The target is a DUF4760 domain-containing protein from Paracoccaceae: MSDLFSRLGSPEWQWIWAALQTFTLIGGFYFVIRQIRLAQVQNSISHLNFFREIWISPAILRARRSFNAAPVVADGEIRAHEDVMCLFFNDIGIAIRTGQVDKVHVVRFFGFFVEGYWLLMSEQIQRCRDRASDPSIYGSFERLYEIVIQENERYGLGTLTASRLGMFVKEEAALANFYLDAPA

The starting binder is a nanobody, numbered sequentially along its chain: QVQLVESGGGSVQAGGSLRLSCAASGSNVSILVTGWYRQAPGKQRELVAAISSYGFTDYADFVKGRFTISRDNAKNTVYLQMNSLKPEDTAVYYCKAEVIDPDDDGETTSYWGQGTQVTVSS

This is the structural model for those sequences.
């Protein structure tokens, strides 16, 4: 117990009290940052679940099915079902850029579909951009595709394989019919 | 023509496990999606789980974490492993498959099994 109490107010302890105060402030700042990160994770889960619910909505399912019945023709005229799908992924791309969803979670759930629909639409989008003289059209969808490729090497669709993309379209139509032909 | 035969149903106590099987047989067509629906007495059929030919799986919220869907391509069979069963899981379980003929550019065709009873007693 010594005479620590008699020396607590002495000038020689001033720097120790300042160091303790500084350490406490640093610890408090770290705690606040950690709480902000935890809140961001919860918000990201909520936004991811929102996109997952839309993904199996009847409107999106009908658009997914329509790629089988109305194949993409690279003429620069975006069809209604094409616009629905491109906007869906563009909105996810915006949500990643604004920090509303975590890109790792998006890639794990949507990565396969992002790759498939980008490969189906990329030439059509480029022709649409050229006709409109606007290279930003669906730019956040394109950025999302780049994220998917960077986060994962392969989802098995492969570029330049017309047969695999044709099967992807049939698989999407089958999945949409599986949901649409049964009670919600 | 595809025929779907369910098996593995029966009675089990709450907390128990069952493994349902759906074996596909018939014409040589491509099965793109297979899954399970269930129907309790007085209720509409509801999705339980689905698996695609490319390995995508989907589960209803009420069974997430308890059930696992898988496929054995060698046996052309889809399995539903049901763990931690509850009395509310009691229903007739139906296998459903979406199929497309490789030579047909048209629509997919749905096939249903005849159903297998699962009863979970408390």
């Amino acid at each position: 117990m010594s005479d620590l109490f008699s020396r607590l107010g002495s000038p020689e302890w001033q720097w120790i009290w300042a160091a303790l105060q500084t350490f406490t402030l640093i610890g408090g700042f770290y705690f606040v940052i950690r709480q902000i990160r935890l809140a961001q994770v919860q918000n990201s889960i909520s936004h991811l679940n929102f996109f997952r619910e839309i993904w199996i909505s009847p409107a999106i399912l009908r658009a997914r099915r329509s790629f089988n019945a109305a194949p993409v023709v690279a003429d620069g005229e975006i069809r209604a079902h094409e616009d629905v799908m491109c906007l869906f992924f563009n909105d996810i791309g915006i949500a990643i850029r604004t920090g509303q969803v975590d890109k790792v979670h998006v890639v794990r759930f949507f990565g396969f579909f992002v790759e498939g629909y980008w490969l189906l639409m990329s030439e059509q989008i480029q022709r649409c951009r050229d006709r409109a003289s606007d290279p930003s059209i669906y730019g956040s969808f394109e950025r999302l595709y780049e994220i998917v490729i960077q986060e994962n090497e392969r989802y098995g669709l492969g570029t330049l394989t017309a047969s695999r993309l044709g099967m992807f379209v049939k698989e999407e139509a089958a999945l949409a019919n599986f949901y649409l032909d049964a009670p919600a | 023509q595809v025929q779907l035969v369910e098996s593995g149903g029966g009675s089990v106590q709450a907390g128990g496990s069952l493994r349902l099987s759906c074996a596909a047989s018939g014409s040589n067509v491509s099965i793109l999606v297979t899954g399970w629906y269930r129907q309790a007495p007085g209720k509409q059929r509801e999705l339980v789980a689905a698996i695609s030919s490319y390995g995508f799986t989907d589960y209803a919220d009420f069974v997430k974490g308890r059930f696992t869907i898988s496929r054995d391509n060698a046996k052309n069979t889809v399995y539903l492993q049901m763990n931690s069963l509850k009395p509310e899981d009691t229903a007739v379980y139906y296998c459903k498959a979406e199929v497309i003929d490789p030579d047909d550019d048209g629509e997919t065709t749905s096939y249903w099994g005849q159903g297998t009873q699962v009863t979970v007693s408390s």

All structures and binding outcomes here are computed, not measured.

Would Y54R with P102L make a better binder than the starting design? No, the two are predicted to be on par. In the binder's CDR2, Y54 rests against target F112 and E171, and arginine keeps only the F112 contact. Position 102, in CDR3, makes no lasting contact either way. Binder D105 gains a salt bridge to target K170, but the starting design remains the incumbent.

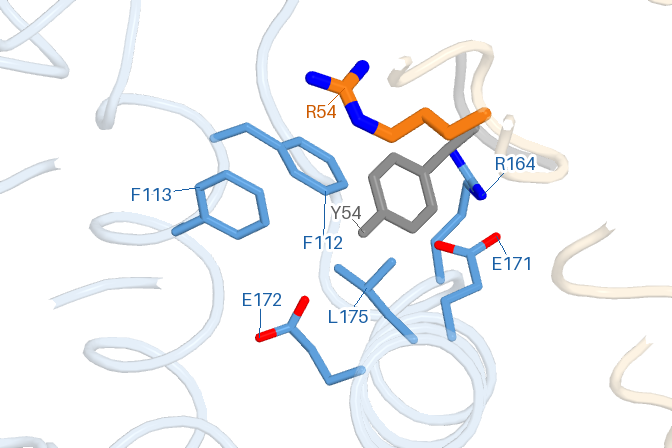
Y54R near target F112 and E171, with the old side chain gray, the new one orange and target residues blue. Only one of the repeated predictions is pictured each time, with dashes for its possible hydrogen bonds; the text counts only contacts that most of the models share.

Is the variant with V33P and Y54F a stronger binder? No, it is predicted to be far weaker. V33, in CDR1, normally nestles against target A174, L175 and F178. The variant cannot be placed reliably, so its contacts are unknown. Proline may distort the backbone, whereas Y54F only removes a hydroxyl, but this round cannot separate the swaps.

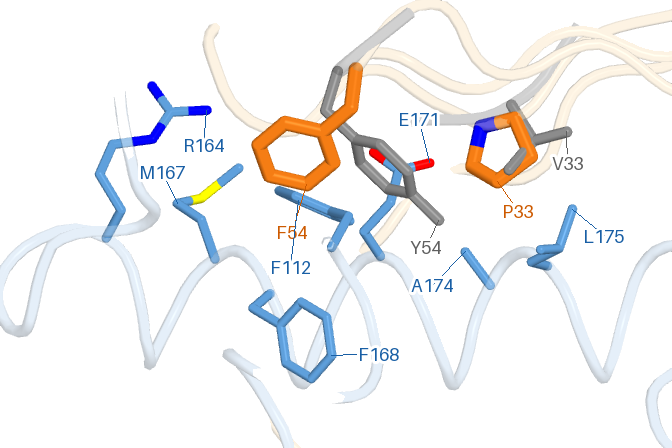
Y54F and V33P, with target F112, E171, A174 and L175.

Is the binder improved by G35F and Y54W? It appears not; computed binding worsens sharply. G35, in CDR1, only grazes target F178, and no trustworthy complex emerges for the variant. Binder V33, Y37, L47 and A50 already surround F178, so an added ring may find no room. The bulkier tryptophan near target F112 could also contribute.

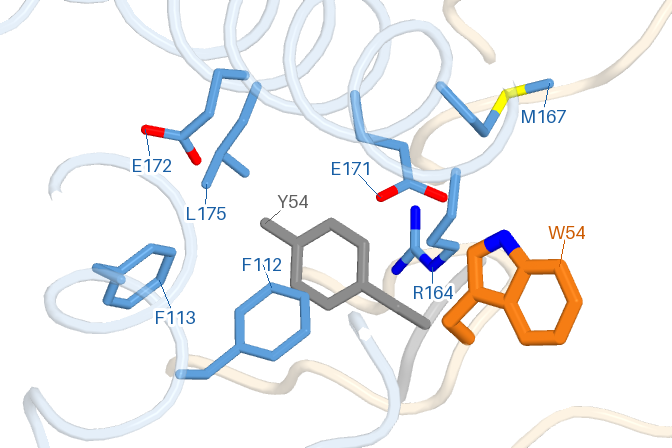
Y54W laid onto the earlier pose, near target F112, F113 and E171.

Do S52T and T108S weaken the binder? No, predicted binding is stronger, and both swaps enter the incumbent. In CDR2, S52 has no steady partner, while threonine's extra methyl group may help it just reach target L175. In CDR3, S108 stays against target A174 but lacks T108's hydrogen bond to N177. Binder L32, V33 and F56 also lose touch with target K170, A174 and F113, respectively, so the contacts do not readily explain the gain.

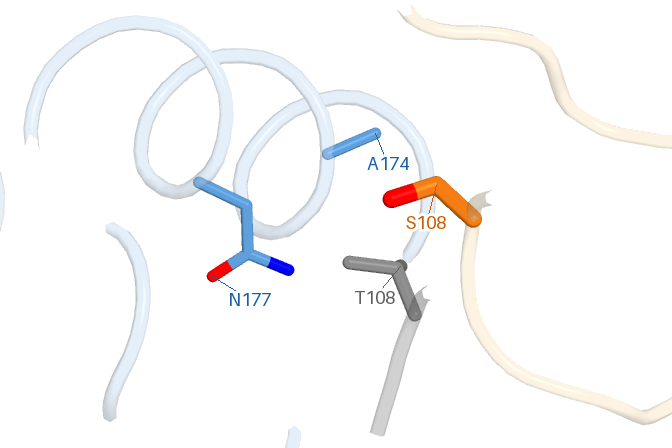
T108S beside target A174 and N177.

Are Y54L and E98F good or bad for binding? Very bad, the prediction says. The incumbent's Y54 lies against target F112 and F113, and its E98, in CDR3, against A174, N177 and F178. The variant has no dependable placement to compare. Losing an aromatic ring at 54 or crowding the target helix with one at 98 could be responsible.

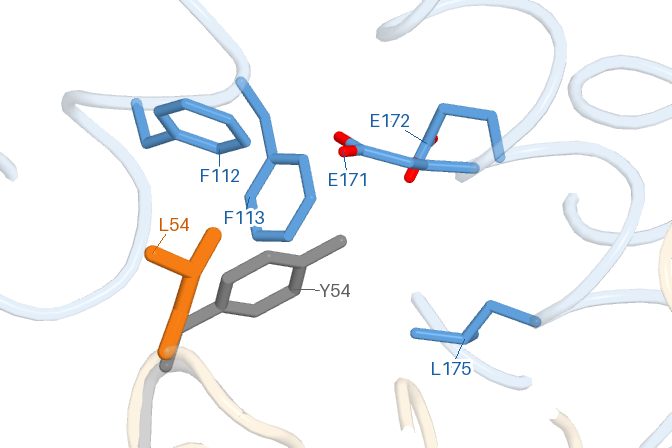
Y54L laid onto the earlier pose, near target F112 and F113.

Is the binder worse than the incumbent after L32K and K96Y? Yes, it is expected to bind far worse. L32, in CDR1, contacts target E171 and A174, while K96, in CDR3, lies along target F178 and hydrogen-bonds to its backbone. How the variant would sit is uncertain. A rigid tyrosine probably cannot reproduce lysine's reach to that backbone, and a charge at 32 may spoil the packing there.

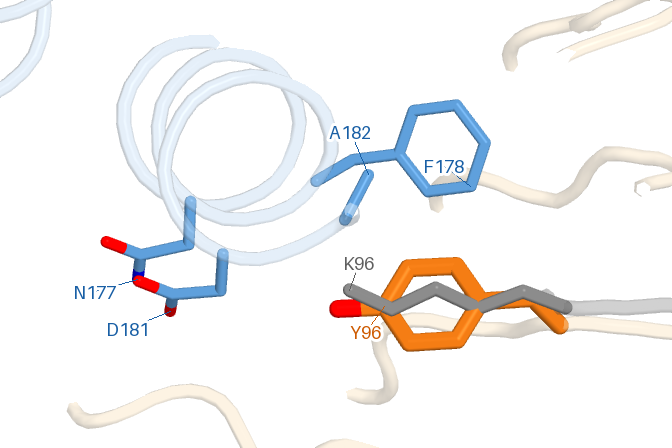
K96Y with target N177, F178, D181 and A182.

Does a version with P102E and G106S beat the incumbent? Yes, it is predicted to be the better binder, and both swaps are kept. Position 102 still has no steady partner. Position 106, also in CDR3 and previously unengaged, now makes a backbone hydrogen bond to target N68. Binder V33, Q44 and F56 pick up target A174, A184 and F109, respectively. Replacing a proline and a glycine may reshape the loop, though neither swap can be credited alone.

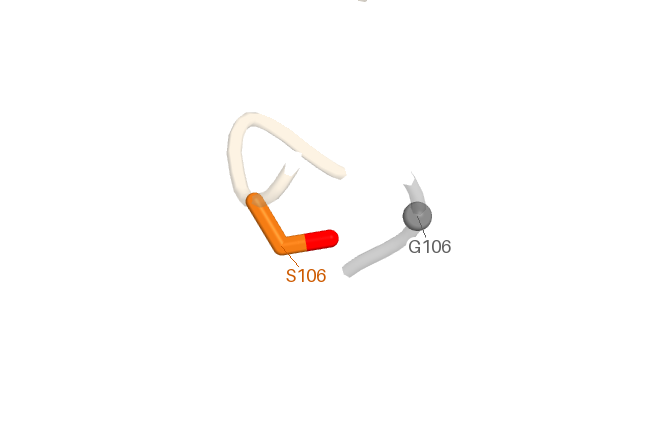
G106S, with the old binder laid onto the new pose and no target residue near enough to draw.

Is the S108F variant a stronger binder? No, it is modelled as weaker. In this incumbent, S108 touches target A174 and hydrogen-bonds to N177. Phenylalanine spreads across target K170, A173 and A174 but cannot make that bond. The link from binder S106 to target N68 also goes, as does Q44's contact with target A184. The added surface apparently fails to repay these losses.

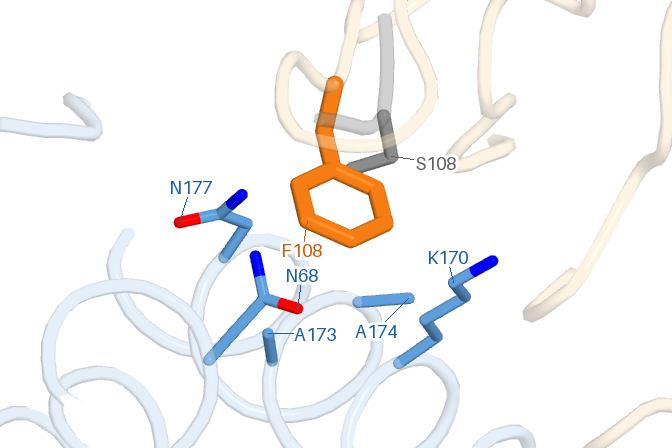
S108F among target N68, K170, A173, A174 and N177.

Do V33W and E98I improve the binder? It appears not; predicted binding falls steeply. Both original residues touch target A174 and F178, with V33 also reaching L175, and the variant finds no convincing fit. Tryptophan may be too large for valine's niche, while isoleucine removes a polar group beside target N177. Any relief from taking E98's charge away from target D181 is evidently insufficient.

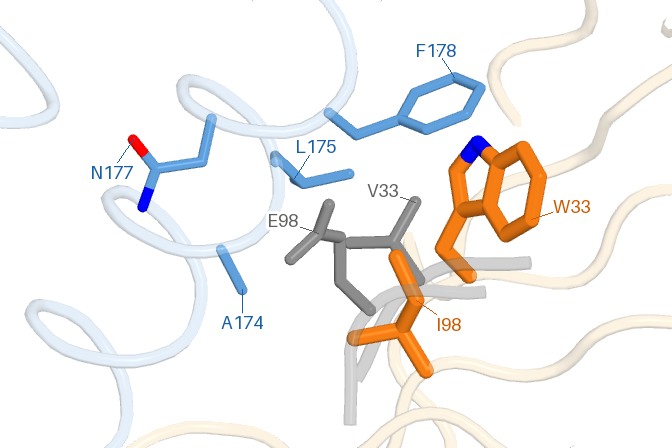
V33W and E98I against target A174, L175, N177 and F178.

Do F56L and S108Q make this a weaker binder? Yes, weaker by prediction. F56, in CDR2, spans target F109, F113 and L175, whereas leucine reaches only F113. Q108 keeps the bond to target N177 and adds others to the backbone of K170 and A174, yet binder S106 and Q44 lose target N68 and A184. Reduced hydrophobic coverage, a displaced CDR3 or both may outweigh the new bonds.

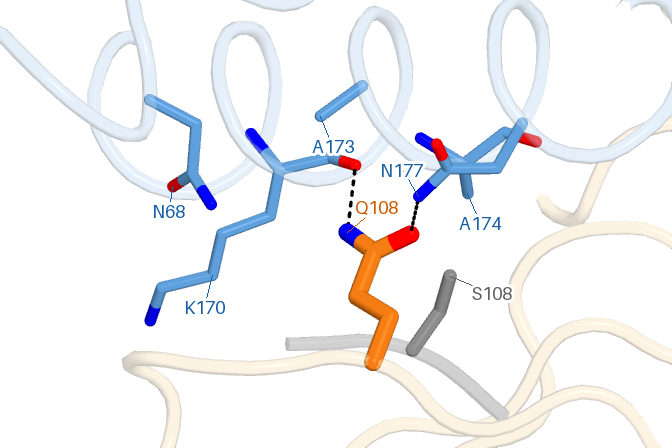
S108Q with target N68, K170, A174 and N177.

Is D58G good or bad for binding? Bad, as computed. D58, in CDR2, hydrogen-bonds to target Y179, which glycine merely brushes. Binder Q44 also slips from target A184. As this swap comes alone, the aspartate seems to earn its place, probably by accepting a bond from the tyrosine hydroxyl.

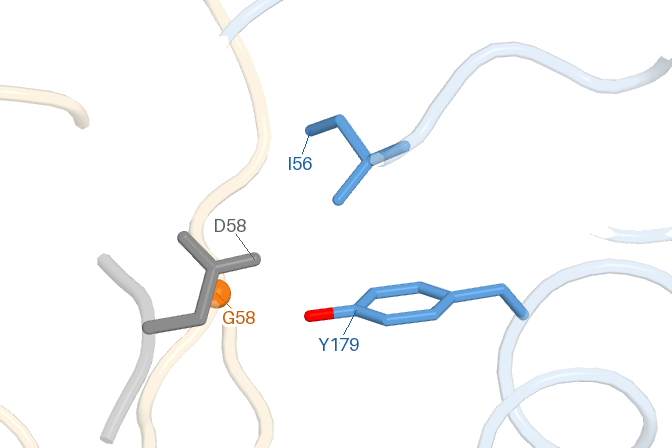
D58G near target I56 and Y179.

Does the binder fall behind the incumbent after F56L and E98V? Yes, its predicted binding is far worse. L56 again holds only target F113. V98 keeps target A174 and F178 but loses N177, and binder S106 loses its bond to N68. The drop exceeds that of the earlier F56L round, suggesting that valine at 98 is the costlier companion, perhaps because it is too short to reach N177.

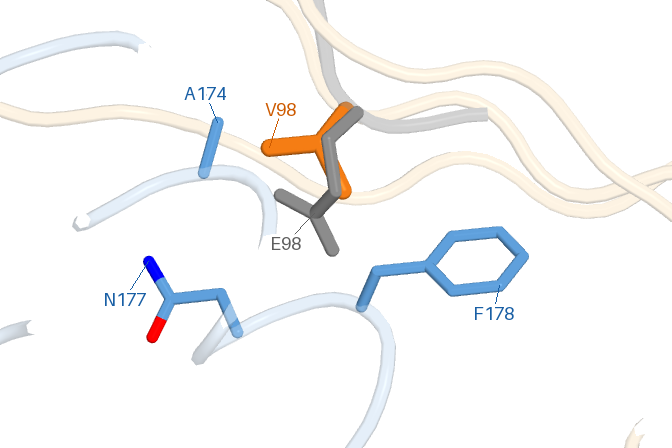
E98V beside target A174, N177 and F178.

Would V33M with D58Y give a better binder than the incumbent? No, a much poorer one is predicted, with no reliable bound arrangement. Methionine may overfill the space by target A174, L175 and F178, while tyrosine removes the carboxylate that bonds to target Y179. Either could do the damage.

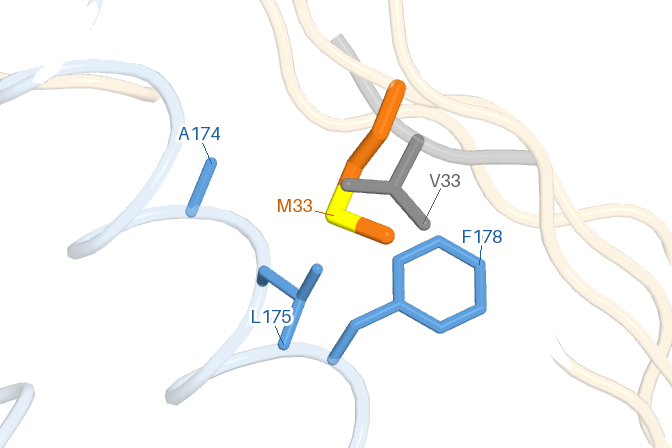
V33M facing target A174, L175 and F178.

Is the F56W variant a stronger binder? Yes, it is predicted to be stronger, and it becomes the incumbent. Tryptophan keeps phenylalanine's contacts with target F109, F113 and L175, extends to target W55, and hydrogen-bonds to the backbone of F109. Binder E98 also no longer sits close to the like charge of target D181. A broader ring with an NH donor seems well suited to this aromatic patch, consistent with leucine's poorer coverage.

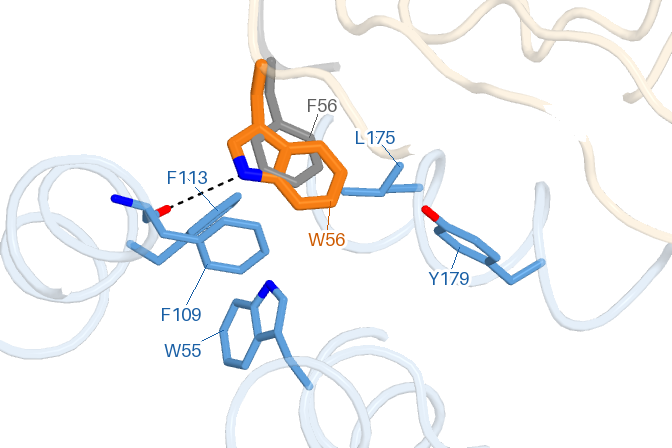
F56W among target W55, F109, F113 and L175.

Is the binder improved by V33Y and W56V? It appears not; modelled binding worsens greatly, and the variant's position on the target is unresolved. Valine is unlikely to span the aromatic patch and has no side-chain donor for the backbone of target F109. Tyrosine at 33 may also crowd target A174, L175 and F178. The incumbent stands.

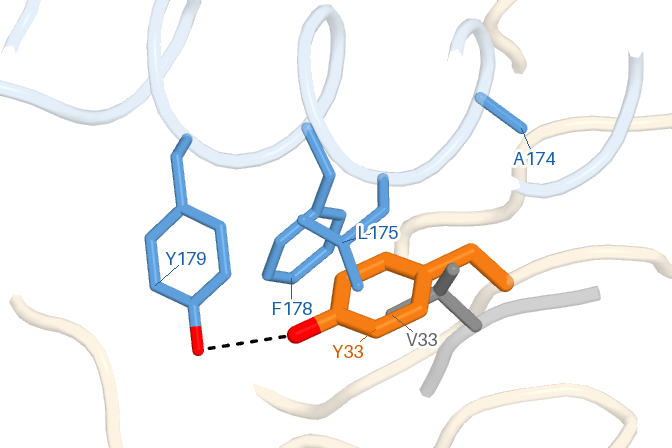
V33Y near target A174, L175, F178 and Y179.

The best design carries S52T, F56W, P102E, G106S and T108S, and is predicted to bind far better than the start: QVQLVESGGGSVQAGGSLRLSCAASGSNVSILVTGWYRQAPGKQRELVAAITSYGWTDYADFVKGRFTISRDNAKNTVYLQMNSLKPEDTAVYYCKAEVIDEDDDSESTSYWGQGTQVTVSS

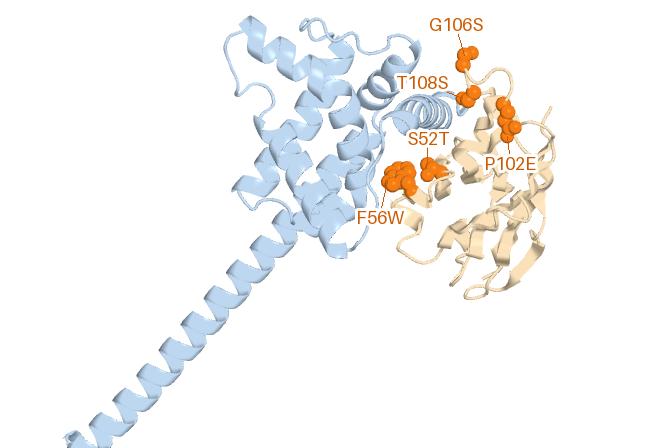
The final complex, with the target pale blue, the binder pale orange and the changed side chains as orange spheres.

The predictions favor a binder that fits closely around the target helix bearing A174, L175, N177, F178 and Y179. Binder V33, Y37, L47, A50, K96 and E98 enclose F178, with Y37 and K96 also bonding to its backbone. The neighboring aromatic patch favors a large ring at binder position 56, with tryptophan the best tried. Y54 lies alongside on target F112 and F113, although arginine is tolerated there in the starting design when paired with P102L.

Around this core, the predictions favor well-placed polar groups: binder D58 for target Y179, a small serine at 108 for N177, and a CDR3 shape that brings S106 to N68 and D105 to K170. They disfavor stripping away the side chain at 58 or putting a bulky ring at 108. Replacing V33, K96 or E98, charging position 32, enlarging G35 and shrinking position 56 also look risky, though that evidence comes only from paired swaps.